# Designing a nanobody against a Clostridioides ATPase

A phenylalanine on a loop of the target, an ATPase from Clostridioides, sits amid a cluster of side chains from the nanobody (VHH) that serves as our binder. All structures and binding effects described here are computed, and none has been measured.

Target sequence: MTTTTKNRFYDYVQENLNKYVEVHSYFSSCPLYGEIIEADSLSITLCSRYIDESNPTLNETYTLYLPLSSIISIRTL

Starting nanobody, numbered sequentially rather than by an antibody scheme: QVQLQESGGGLVQAGGSLRLSCAASGFASSSFGSGWYRQAPGKEREFVAAINSGDIPNYADSVKGRFTISRDNAKNTVYLQMNSLKPEDTAVYYCAALYPRKGVMRFYWGQGTQVTVSS

That phenylalanine is the target's Phe27, surrounded by the binder's Tyr37, Phe47, Ala50, Asn52, Ala96, Leu98 and Phe107. Nearby, the binder's CDR3 loop pairs backbone to backbone with a target strand at Thr63 and Tyr65.

## Step 1

Problem: In CDR2, the binder's Ser53 hydrogen-bonds to the backbone and side chain of target Ser29. What follows from changing serine 53 to histidine?

Solution: Predicted affinity is lower, so serine stays. No reliable pose emerges, but a bulky ring probably cannot reproduce the small hydroxyl's bonds.

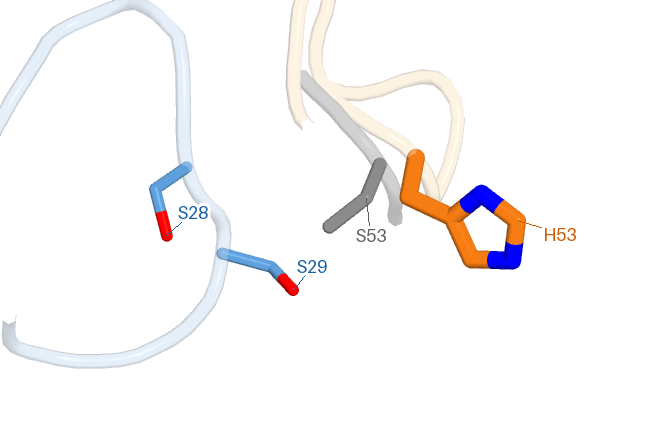
Serine 53 to histidine, overlaid on the earlier pose near target Ser28 and Ser29, with the old side chain gray, the new orange and target residues blue. In every panel, a dashed line is a polar contact in that particular model; some don't hold up in repeat predictions, and the text doesn't count them.

## Step 2

Problem: Arginine is longer and more flexible. How does changing the binder's serine 53 to arginine fare beside target Ser29?

Solution: It ranks far worse and is dropped. Its placement is uncertain, though both replacements suggest that this position needs a small residue.

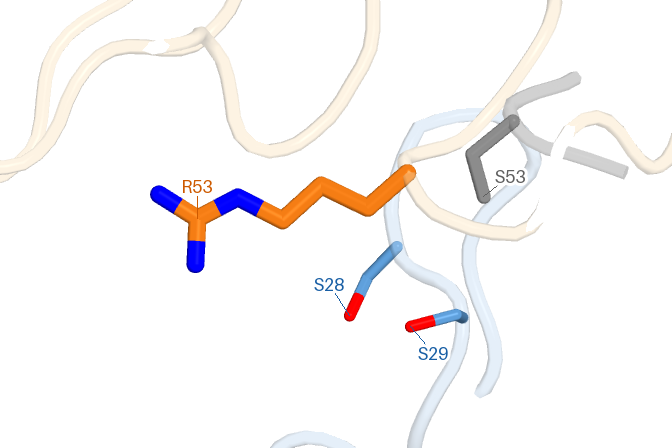
Serine 53 to arginine, near target Ser28 and Ser29.

## Step 3

Problem: The binder's Asn52 lies against target Phe27, Ser28 and Ser29, and its Ala96 also touches Phe27. What if we change asparagine 52 to threonine and alanine 96 to isoleucine?

Solution: The pair comes out far behind in the prediction and is discarded. There is no trustworthy structure; branched side chains may crowd Phe27, but neither can be blamed individually.

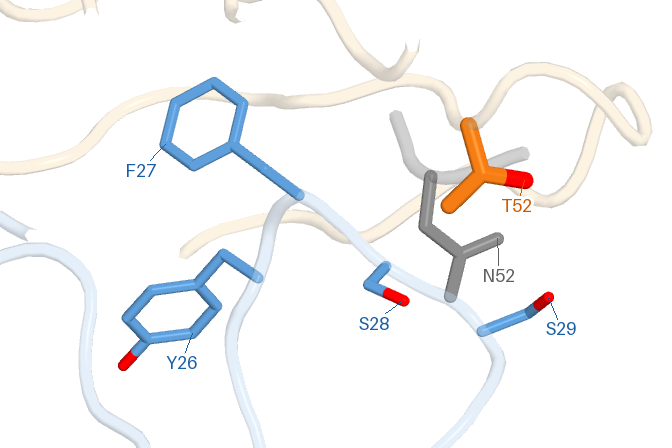
Asparagine 52 to threonine, with target Tyr26 through Ser29.

## Step 4

Problem: In CDR3, Arg106 rests against target Tyr65. What does reversing its charge, arginine 106 to aspartate, do?

Solution: Predicted affinity is higher, and Asp106 enters the working design. It still touches Tyr65, while binder Tyr37 gains a hydrogen bond to target Ser69 and binder Leu98 meets target Leu66. The benefit may come from how the loop settles.

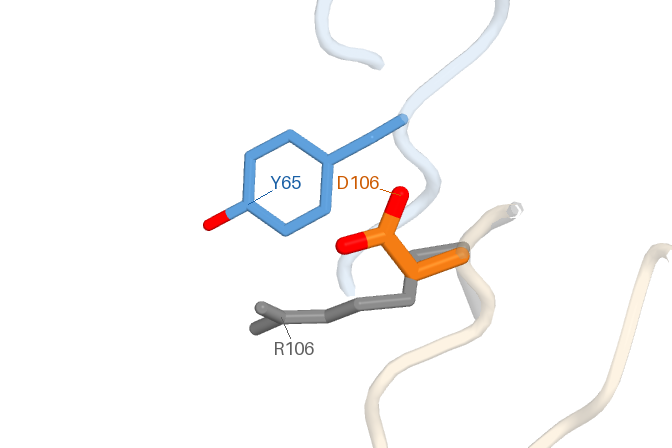
Arginine 106 to aspartate, beside target Tyr65.

## Step 5

Problem: The binder's Asn58 touches target Tyr26. Its Met105 contacts target Leu64 and makes backbone bonds with Thr63 and Tyr65. What happens on changing asparagine 58 to tyrosine and methionine 105 to leucine?

Solution: The pair ranks better, and both are kept. Tyr58 adds target Ile72 to its position's contacts, and Leu105 adds Leu32 and Tyr62, although the two contacts gained in step 4 disappear. Broader hydrophobic packing plausibly helps, but the credit cannot be divided.

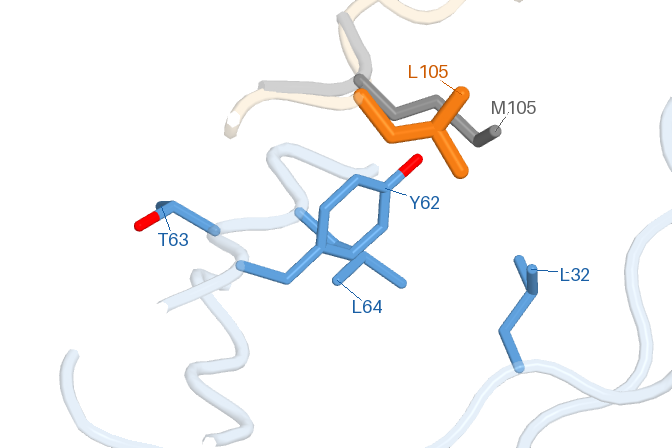
Methionine 105 to leucine, with target Leu32, Tyr62, Thr63 and Leu64.

## Step 6

Problem: The binder's Phe107 sits against target Phe27, Pro67 and Ser70. What comes of enlarging phenylalanine 107 to tryptophan?

Solution: The predicted effect is strongly negative, so phenylalanine stays. Tryptophan keeps those neighbors and adds Leu66, but CDR3 loses two backbone bonds and Val104's contact with target Tyr65. The larger ring seems to pry the loop from the strand.

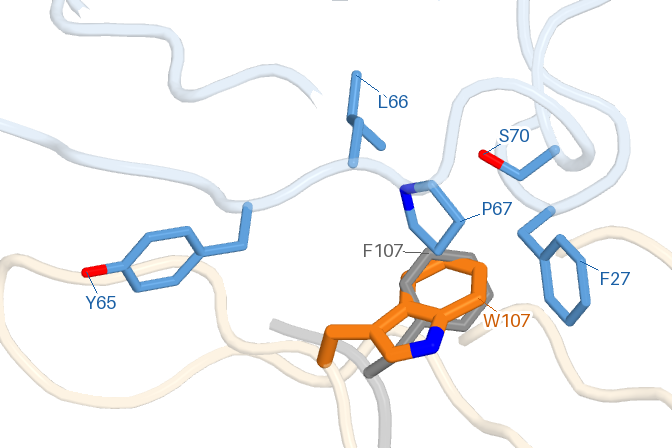
Phenylalanine 107 to tryptophan, with target Phe27, Tyr65, Leu66, Pro67 and Ser70.

## Step 7

Problem: The binder's Tyr58 spans target Tyr26 and Ile72. Does changing tyrosine 58 to tryptophan matter?

Solution: The ranking is about the same, and tyrosine remains. Tryptophan reaches both partners, suggesting that either aromatic ring serves.

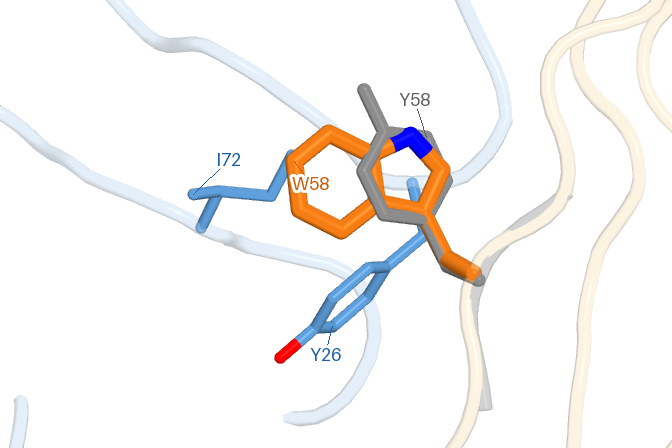
Tyrosine 58 to tryptophan, beside target Tyr26 and Ile72.

## Step 8

Problem: The binder's Leu105 contacts target Leu32, Tyr62 and Leu64 while pairing with the strand. How does leucine 105 to phenylalanine compare?

Solution: It ranks worse and is set aside. Phenylalanine retains only Leu64, and binder residues 103, 104 and 106 also lose strand contacts. The rigid ring probably fits poorly with the backbone pairing.

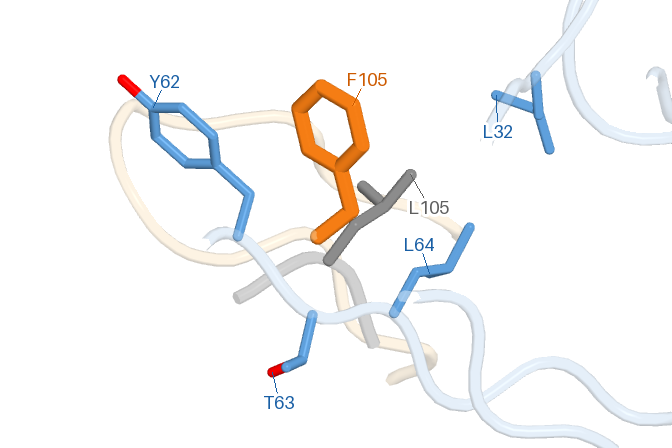
Leucine 105 to phenylalanine, with target Leu32, Tyr62, Thr63 and Leu64.

## Step 9

Problem: Return to the binder's ring against target Tyr26 and Ile72. What about tyrosine 58 to arginine?

Solution: Predicted affinity is much lower, so tyrosine stays. Arginine touches Tyr26 but misses Ile72; a charged chain is apparently a poor substitute for an aromatic face here.

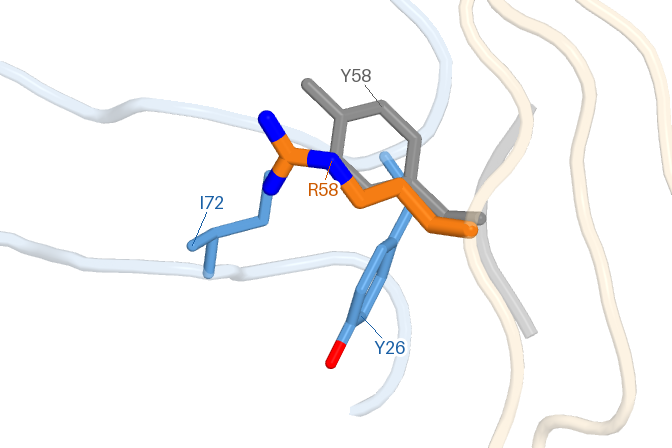
Tyrosine 58 to arginine, with target Tyr26 and Ile72.

## Step 10

Problem: In CDR3, Gly103 makes only a backbone hydrogen bond with target Thr63. What is the effect of glycine 103 to arginine?

Solution: It comes out ahead in the prediction and joins the working design. Arginine keeps the bond and lies against target Glu60 and Tyr62, though binder Leu105 loses target Leu32. Added packing and attraction to the acidic Glu60 are likely reasons.

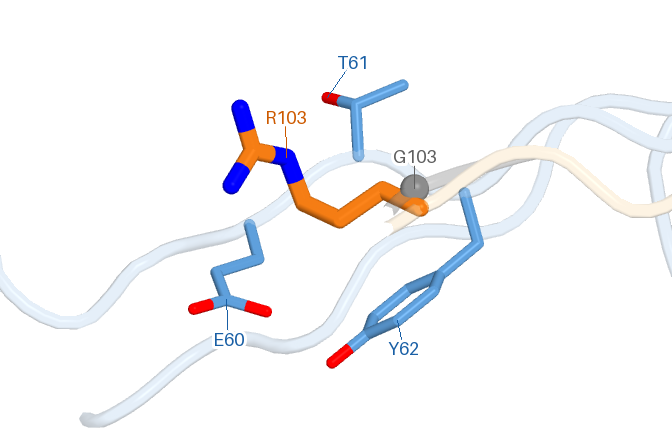
Glycine 103 to arginine, beside target Glu60, Thr61 and Tyr62.

## Step 11

Problem: In CDR1, Ser34 only grazes target Phe27. What does serine 34 to methionine do?

Solution: The predicted effect is neutral, and serine is retained. Binder Ser53 gains a backbone bond to Phe27, but methionine itself scarcely reaches the target, which may explain the indifference.

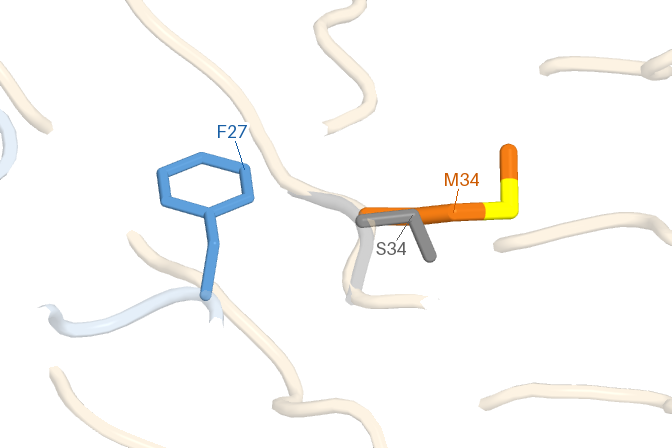
Serine 34 to methionine, near target Phe27.

## Step 12

Problem: The binder's Arg103 engages target Glu60, Tyr62 and Thr63, and its Asp106 meets Tyr65. What if we change arginine 103 to isoleucine and aspartate 106 to methionine?

Solution: The pair ranks far worse and is dropped. Ile103 keeps only Tyr62, Met106 merely brushes target Leu64, and the backbone bonds to the strand vanish. That unpairing probably explains the decline, and either replacement could cause it.

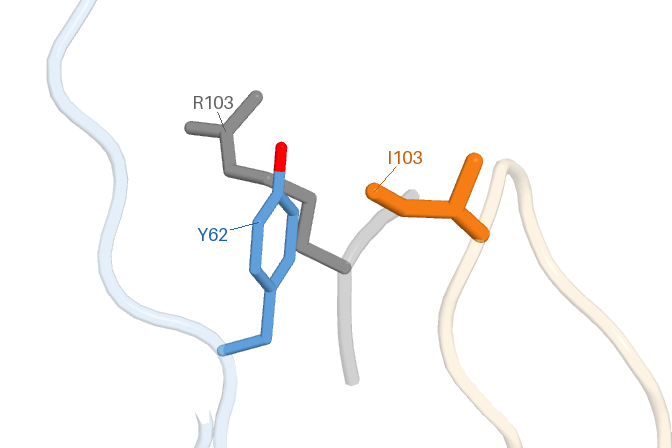
Arginine 103 to isoleucine near target Tyr62, with the old binder overlaid on the new pose.

## Step 13

Problem: The binder's Val104 leans on target Tyr65. How does valine 104 to histidine fare?

Solution: Predicted affinity is essentially unchanged, and valine stays. Histidine turns to target Tyr62. Binder Arg103 trades target Glu60 and Thr63 for Tyr50, while binder Phe107 and Trp109 pick up Tyr65. Gains and losses appear to cancel.

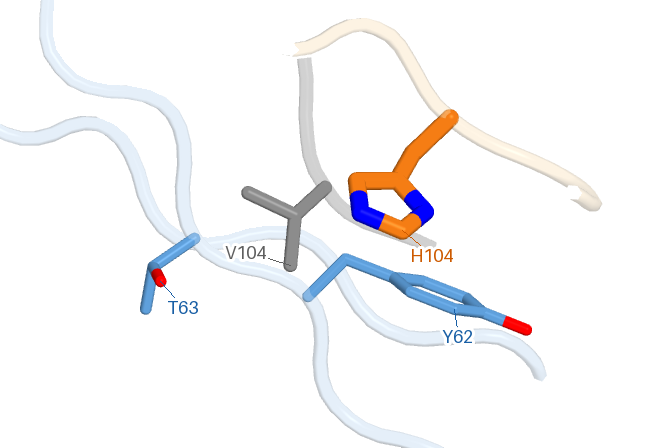
Valine 104 to histidine near target Tyr62 and Thr63, with the old binder overlaid on the new pose.

## Step 14

Problem: In CDR1, Phe32 has no consistent contact with the target. What should we expect from phenylalanine 32 to glutamine?

Solution: The predicted effect is negative, so phenylalanine remains. Glutamine skims target Phe27 through Ser29, binder Asn52 loses Phe27, and binder Ser53 loses its bond to the Ser29 backbone. The ring may support the binding loops from within.

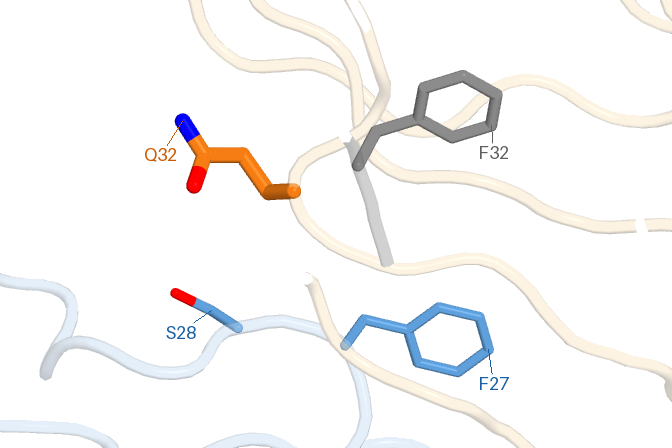
Phenylalanine 32 to glutamine, near target Phe27 and Ser28.

## Step 15

Problem: Consider again the binder's valine against target Tyr65. What does valine 104 to glutamate bring?

Solution: It ranks worse and is not kept. Glutamate hardly reaches target Thr63, binder Leu105 and Asp106 lose their hold on Tyr65, and binder Tyr37 loses a bond to the target's Ser69 backbone. A negative charge here may unsettle the strand pairing.

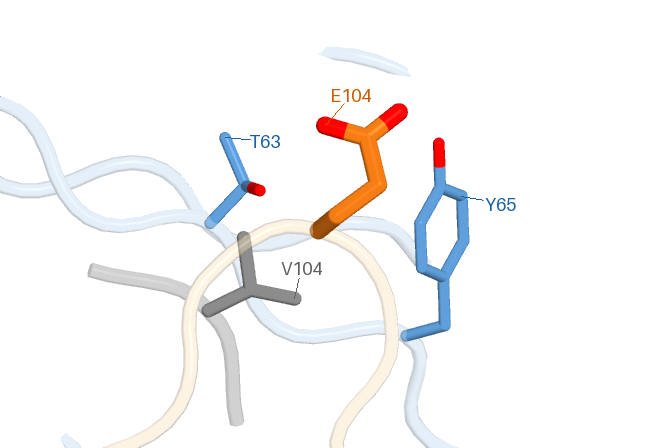
Valine 104 to glutamate near target Thr63 and Tyr65, with the old binder overlaid on the new pose.

## Step 16

Problem: The binder's Tyr58 covers target Tyr26 and Ile72, and its Leu105 lies along Thr63, Leu64 and Tyr65. What happens with tyrosine 58 to leucine and leucine 105 to tyrosine?

Solution: Predicted affinity is far lower, and neither is adopted. No dependable pose shows why. A ring at 105 may interfere, as in step 8, but the replacements cannot be separated.

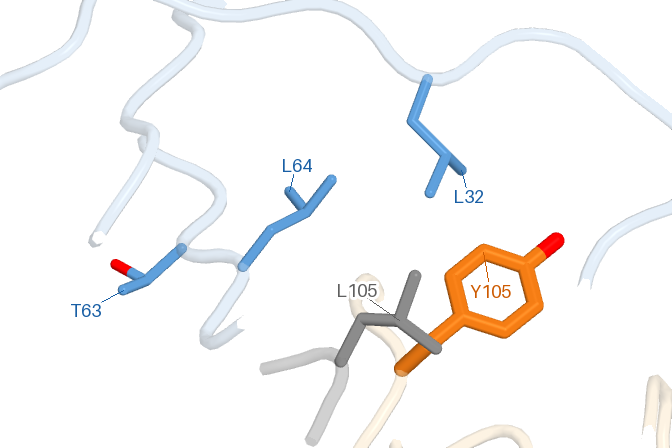
Leucine 105 to tyrosine, overlaid on the earlier pose near target Leu32, Thr63 and Leu64.

## What this target wants

The best design is the one reached in step 10, combining asparagine 58 to tyrosine, glycine 103 to arginine, methionine 105 to leucine and arginine 106 to aspartate. It ranks far better than the start, with a confidently predicted interface.

Final sequence: QVQLQESGGGLVQAGGSLRLSCAASGFASSSFGSGWYRQAPGKEREFVAAINSGDIPYYADSVKGRFTISRDNAKNTVYLQMNSLKPEDTAVYYCAALYPRKRVLDFYWGQGTQVTVSS

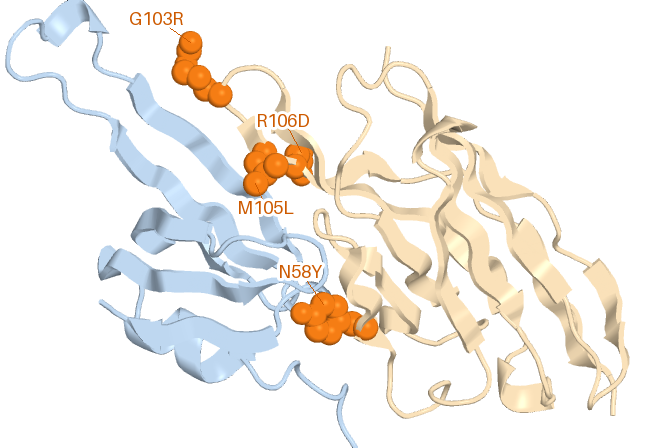
The final complex, with the target pale blue, the binder pale orange and the replaced side chains as orange spheres.

Around the target's Phe27 loop, the predictions favor a binder that keeps a small hydrogen-bonding serine at 53, phenylalanines at 32 and 107, and the Asn52 and Ala96 pair. An aromatic residue at 58 suits target Tyr26 and Ile72.

Along the target strand, they favor intact backbone pairing with Thr63 and Tyr65, supported in the binder by arginine at 103, valine or histidine at 104, leucine at 105 and aspartate at 106. They disfavor bulk at 53, arginine at 58, glutamate at 104, a ring at 105 and a larger ring at 107.